The target is small ribosomal subunit protein bS20 from Planctomycetota.

Target sequence: MAHSLSANKRIRQNAKRRLRNRLQKKNVKLHIRKVEELLVKKDATAAATAIRDAQRTLDRMGVKKALHPNTVARRKSRMARRLNAVMKAASAG

Starting minibinder: SSSKKALKMFKEVLLEVLEDFRDMDDEEILAMALAIKAGAAKLYKLTGDEEFLEPAEEAVEAMTEPDEDPDEAVRKLREKFMSN

Folding the sequences together gives this model.
Amino acid sequence: MAHSLSANKRIRQNAKRRLRNRLQKKNVKLHIRKVEELLVKKDATAAATAIRDAQRTLDRMGVKKALHPNTVARRKSRMARRLNAVMKAASAG
Amino acid sequence: SSSKKALKMFKEVLLEVLEDFRDMDDEEILAMALAIKAGAAKLYKLTGDEEFLEPAEEAVEAMTEPDEDPDEAVRKLREKFMSN
Repeated sequence: MAHSLSANKRIRQNAKRRLRNRLQKKNVKLHIRKVEELLVKKDATAAATAIRDAQRTLDRMGVKKALHPNTVARRKSRMARRLNAVMKAASAG
Repeated sequence: SSSKKALKMFKEVLLEVLEDFRDMDDEEILAMALAIKAGAAKLYKLTGDEEFLEPAEEAVEAMTEPDEDPDEAVRKLREKFMSN
């Protein structure tokens, strides 16, 4: 019986995840394709701008009155710090 | 040399996100996926090393297309990323 409560929660979470994955997959692929197209054109400035625009679009989609914006912001900040450390290592040579 | 170190650090960041992504909602997953692809593109521009691109694509695919066994997918990526 304890497994029934966990199983029901997992079933509801799985259904939400499948629906959301279809939507997010389409949106993510569109943004990734745009960045890849600009890289193929060898326009580093336009690619950097397109990445920035995609991040703004994502912020508007994700920050539209989210119930827990501090958690999202904290993870985003942590990711940015870690990626900056990678960039620094790549540049330090 | 520095590119190899940066690639290893980048893979470690990807693995950490992959361990946490099932606790994220859809907006967070999209935010992390886009940040990963943006980071890979910038690292490619800085280094000229295409080896940053495939790990990022694999991590994003695992996060945005979790199939029947997402734990197995992450385990396979961890194994691949840690093989030197």

All structures and outcomes here are computed predictions, and none has been tested by experiment.

## Candidate 1

Q: The template, meaning the best design so far, begins as the starting minibinder. Its Ser2 grazes the target's C-terminal end, while Lys42 and Leu46 rest on target Met87. What follows from swapping Ser2 to Thr, Lys42 to Arg and Leu46 to Ala?

A: Predicted binding is essentially unchanged, so the template stays. Thr2 meets target Ala90 and Gly93, Arg42 adds a hydrogen bond to Asn84, and Ala46 hardly reaches Met87. Small gains and losses may cancel.

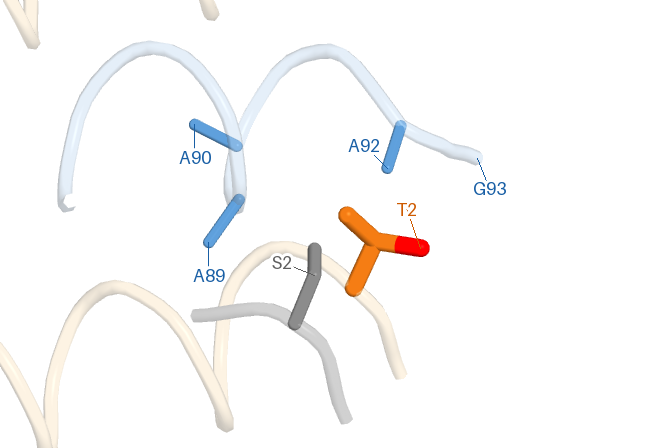
Ser2 to Thr near target Ala89, Ala90 and Gly93, with the old side chain gray, the new one orange and target residues blue. In every panel, a dashed line is a polar contact in that particular model; some don't hold up in repeat predictions, and the text doesn't count them.

## Candidate 2

Q: Phe10, in the binder's first helix, lies against target Leu83. What does Phe10 to Met do?

A: It is predicted to impair binding and is dropped. The complex cannot be modelled with confidence; flexible methionine may fill this hydrophobic spot less firmly than a ring.

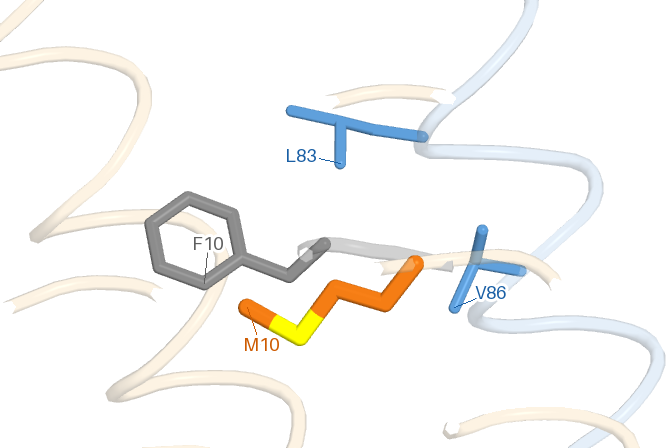
Phe10 to Met, with target Leu83 and Val86.

## Candidate 3

Q: Binder Leu30, in the second helix, touches target Gln24, Val28 and Met61. Binder Glu65, in a loop, contacts target Lys25 and forms a salt bridge with Lys29. How do Leu30 to Pro and Glu65 to Ile fare?

A: The result is a predicted loss, with no reliable placement, and neither is kept. Proline could distort the helix and isoleucine cannot form the salt bridge, so either may be responsible.

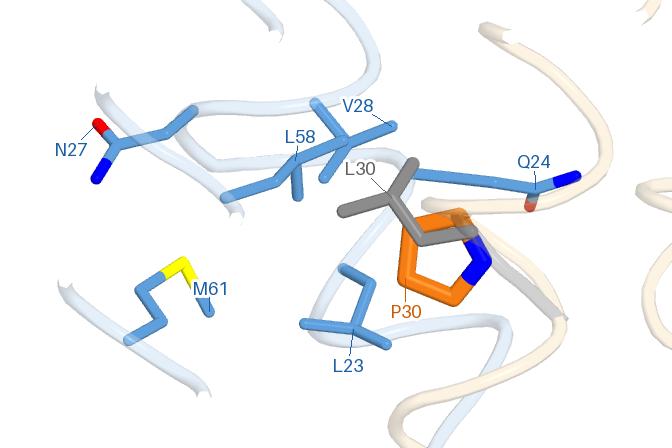
Leu30 to Pro, with target Gln24, Val28, Leu58 and Met61.

## Candidate 4

Q: Returning to the binder's ring against target Leu83, what about Phe10 to Leu?

A: The predicted effect is neutral, and Phe10 stays. Leu10 only brushes target Leu83 and Val86, while binder Asp67 gains a salt bridge to target Arg22. An aromatic ring seems dispensable, though the contacts do not explain why leucine does better than methionine.

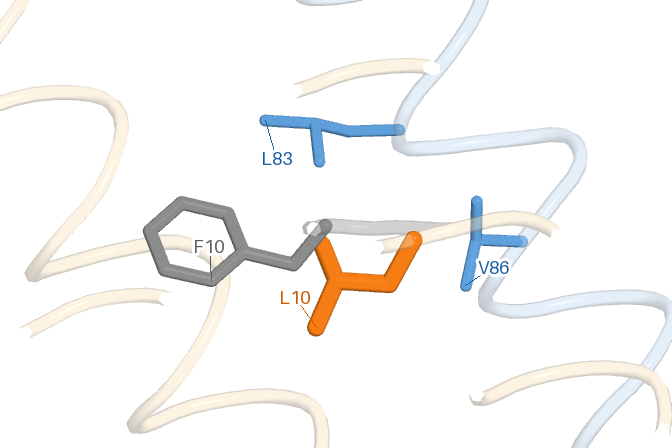
Phe10 to Leu, with target Leu83 and Val86.

## Candidate 5

Q: Binder Leu30 sits against target Gln24, Val28 and Met61, and Thr47 skims target Ala90. What happens with Leu30 to Trp and Thr47 to Trp?

A: Predicted binding is weaker, and the pair is discarded. No trustworthy arrangement emerges, perhaps because one or both large rings lack room.

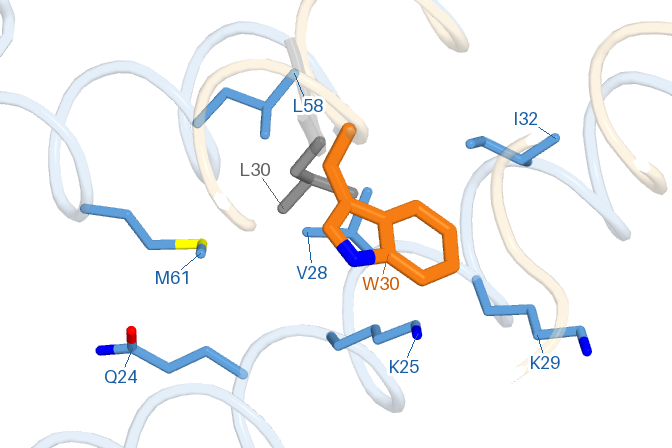
Leu30 to Trp, with target Val28, Lys29, Leu58 and Met61.

## Candidate 6

Q: Ala41, in the binder's second helix, touches target Leu39. What is the effect of Ala41 to Val?

A: This swap is predicted to improve binding and enters the template. Val41 keeps Leu39 and also reaches target Ile51, probably filling hydrophobic space that alanine left open. Elsewhere, binder Asp26 gains a salt bridge to target Lys25, although a few packing contacts disappear.

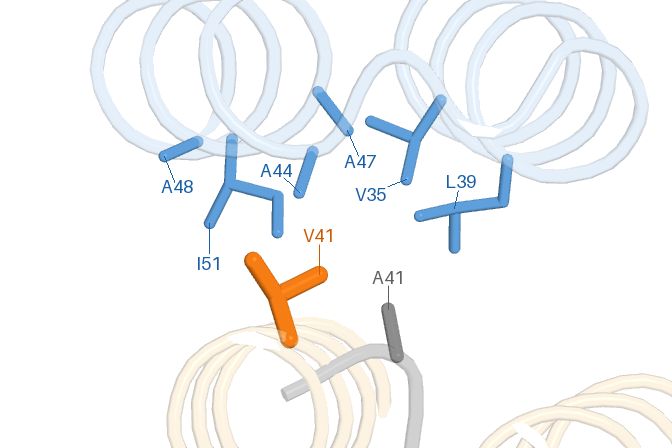
Ala41 to Val, with target Leu39, Ala44 and Ile51.

## Candidate 7

Q: Binder Asp20, in the first helix, has no lasting target contact, and Ala31, in the second, now just grazes target Leu58. What comes of Asp20 to Glu and Ala31 to Glu?

A: Together they bring a predicted gain, and both carry forward. Glu20 forms a salt bridge with target Arg78, while Glu31 lies against Leu58 and pairs with Lys76. Glutamate's reach and negative charge plausibly suit this basic surface, but the two contributions cannot be separated.

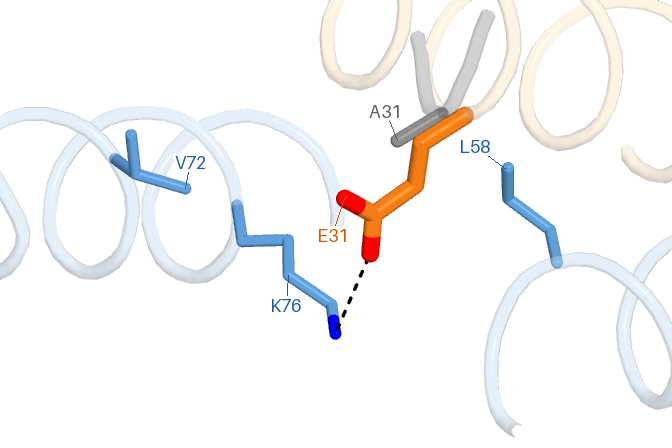
Ala31 to Glu, with target Leu58, Val72 and Lys76.

## Candidate 8

Q: Ala59, in the binder's third helix, makes no consistent contact with the target. Does Ala59 to Leu matter?

A: The predicted effect is negative, so alanine stays. Leu59 makes no steady contact either, yet binder Leu30 loses target Lys25 and Lys29, and Glu31 loses Leu58, as other contacts form. The added bulk may shift the binder's own helices.

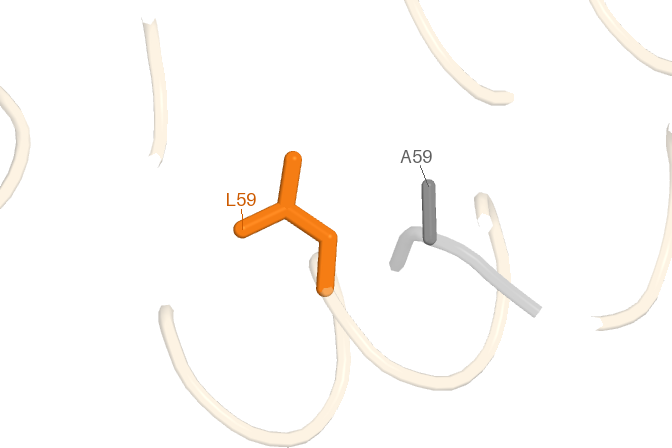
Ala59 to Leu, with no target residue near enough to draw.

## Candidate 9

Q: Binder Ala6 rests on target Ala89 and Ala90, Glu20 pairs with target Arg78, and Lys45 lies against target Ala44. How do Ala6 to Pro, Glu20 to His and Lys45 to Ser perform?

A: They are predicted to impair binding, and the template stands. Pro6 keeps both contacts, but His20 gives up the salt bridge and Ser45 scarcely reaches Ala44. Either loss could contribute, as could helix strain from proline.

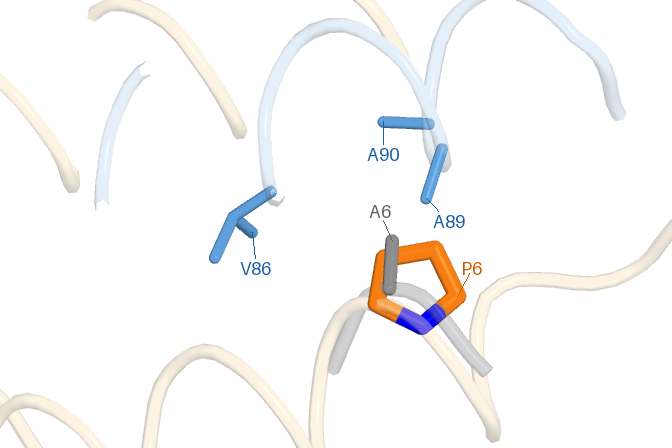
Ala6 to Pro, with target Val86, Ala89 and Ala90.

## Candidate 10

Q: Binder Ser2 lightly touches target Ala89, Ala90 and Gly93, Glu12 grazes target Arg82, and Met32 lies along target Arg75. What about Ser2 to Arg, Glu12 to Leu and Met32 to Gln?

A: Predicted binding is stronger, and all three join the template. Arg2 reaches target Ala92, Leu12 still only grazes Arg82, and Gln32 brushes Arg75, Lys76 and Met79. Binder Val17 also settles against target Met79. These modest changes do not reveal which swap helps.

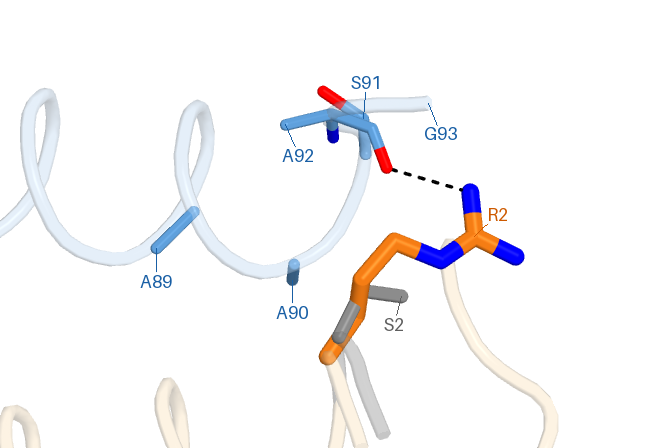
Ser2 to Arg, with target Ala89, Ala90, Ala92 and Gly93.

## Candidate 11

Q: Leu34, in the binder's second helix, sits among target Ile32, Ala54 and Gln55. What does Leu34 to Phe do?

A: It causes a large predicted loss and is rejected. Phe34 touches target Ile32, Ala54 and Leu58, but binder Glu31 loses its packing against Lys76, Leu30 against Lys29, and Lys37 against Ile51. The ring is probably too bulky, displacing neighbors along the helix.

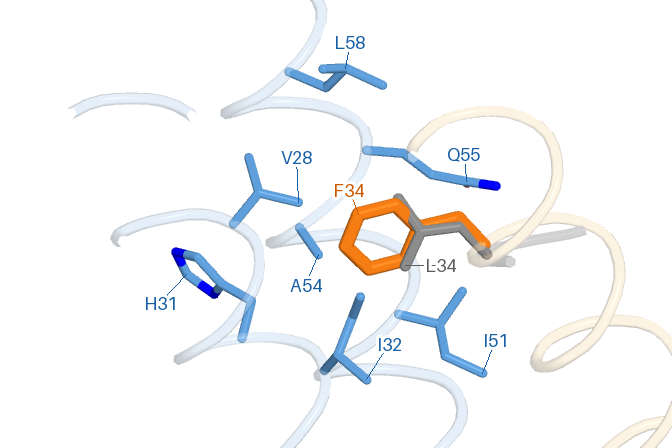
Leu34 to Phe, with target Ile32, Ala54, Gln55 and Leu58.

## Candidate 12

Q: Besides binder Leu34 against target Ile32, Ala54 and Gln55, Gly39 skims target Leu83 and Met87, and Thr64 skims Lys29. What if Leu34 to Phe comes with Gly39 to Ala and Thr64 to Leu?

A: Predicted binding is much weaker, and none is retained. Ala39 meets target Leu83 and Leu64 grazes Lys25, but binder Leu30 and Lys37 lose the same contacts as before. Phe34 is the likely cause, since it does similar harm alone.

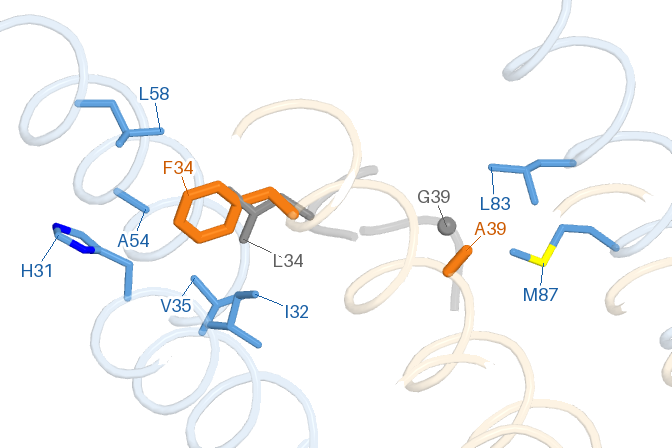
Leu34 to Phe and Gly39 to Ala, with target Ile32, Ala54, Leu58, Leu83 and Met87.

## Candidate 13

Q: Binder Glu20 pairs with target Arg78, Glu28 touches target Val72 and pairs with Arg75, and Leu46 rests on target Ala90 and Ser91. What follows from Glu20 to Lys, Glu28 to Asp and Leu46 to Tyr?

A: The predicted effect is strongly negative, leaving the template unchanged. No dependable complex is obtained. Lysine may repel Arg78, aspartate may fall short of Arg75, and tyrosine may crowd its site; none is tested alone.

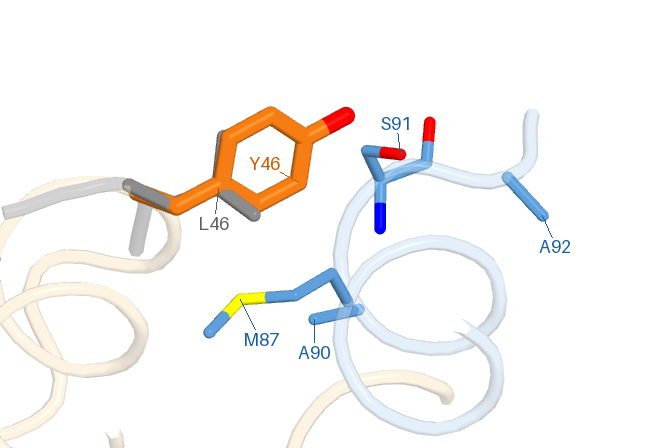
Leu46 to Tyr, overlaid on the template's pose, with target Met87, Ala90 and Ser91.

## Candidate 14

Q: Binder Gln32 brushes target Arg75, Lys76 and Met79. How does Gln32 to Glu fare?

A: It is predicted to impair binding, so glutamine stays. Glu32 forms no salt bridge despite its basic neighbors. Binder Glu20 gains one with target Arg82, but Glu16 loses its own with Arg78, and Val17 leaves Met79. An unpaired charge may be unwelcome beside that methionine.

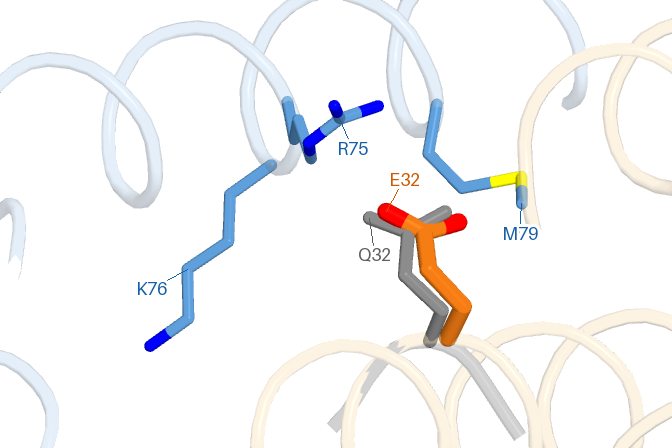
Gln32 to Glu, with target Arg75, Lys76 and Met79.

## Candidate 15

Q: Lys45, in the binder's second helix, lies against target Ala44. What is the effect of Lys45 to Ala?

A: A predicted loss results, and lysine is retained. Ala45 hardly reaches Ala44, much like serine earlier, suggesting that lysine's long hydrocarbon stem supplies useful packing.

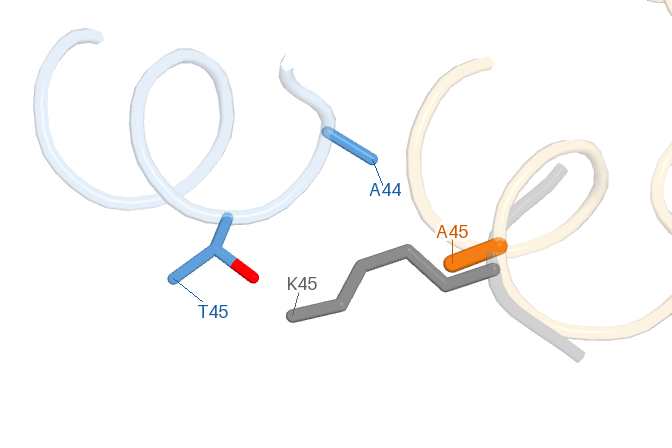
Lys45 to Ala, with target Ala44 and Thr45.

## Candidate 16

Q: Binder Leu30 now contacts target Lys25, Val28, Lys29 and Leu58. What happens with Leu30 to Asp?

A: Predicted binding is far weaker, and the swap is dropped. The binder's position becomes uncertain. Despite the nearby lysines, this site probably needs a hydrophobic side chain against Val28 and Leu58.

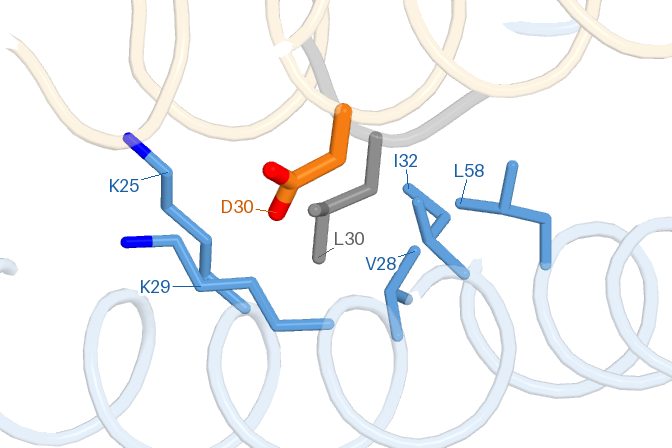
Leu30 to Asp, with target Lys25, Val28, Lys29 and Leu58.

## What the target wants

The best design overall is candidate 10, which carries Ala41 to Val, Asp20 to Glu, Ala31 to Glu, Ser2 to Arg, Glu12 to Leu and Met32 to Gln. Its predicted binding is far stronger than the starting minibinder's, and its interface is modelled with confidence.

Final sequence: SRSKKALKMFKLVLLEVLEEFRDMDDEEILEQALAIKAGAVKLYKLTGDEEFLEPAEEAVEAMTEPDEDPDEAVRKLREKFMSN

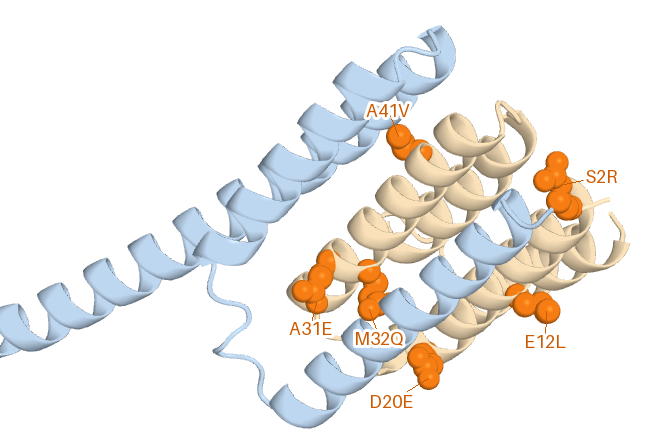
The final complex, with the target pale blue, the binder pale orange and side chains that differ from the start as orange spheres.

The predictions favor closely sized hydrophobic side chains along the binder's second helix: Leu30 against target Val28 and Leu58, Leu34 against Ile32 and Ala54, and Val41 against Leu39 and Ile51. In the first helix, binder Ala6, Met9, Phe10, Val13 and Val17 cover the target from Met79 to Ala90, with leucine also tolerated at position 10.

Around this core, the models favor glutamates that reach a partner: binder Glu16 and Glu20 for target Arg82 and Arg78, Glu28 for Arg75, and Glu31 for Lys76. They prefer neutral glutamine to glutamate at binder position 32, and a long lysine at 45. They argue against methionine at 10, aspartate at 30, phenylalanine at 34 and leucine at 59, and, less certainly, against helical prolines, added tryptophans or removing the acid at 20.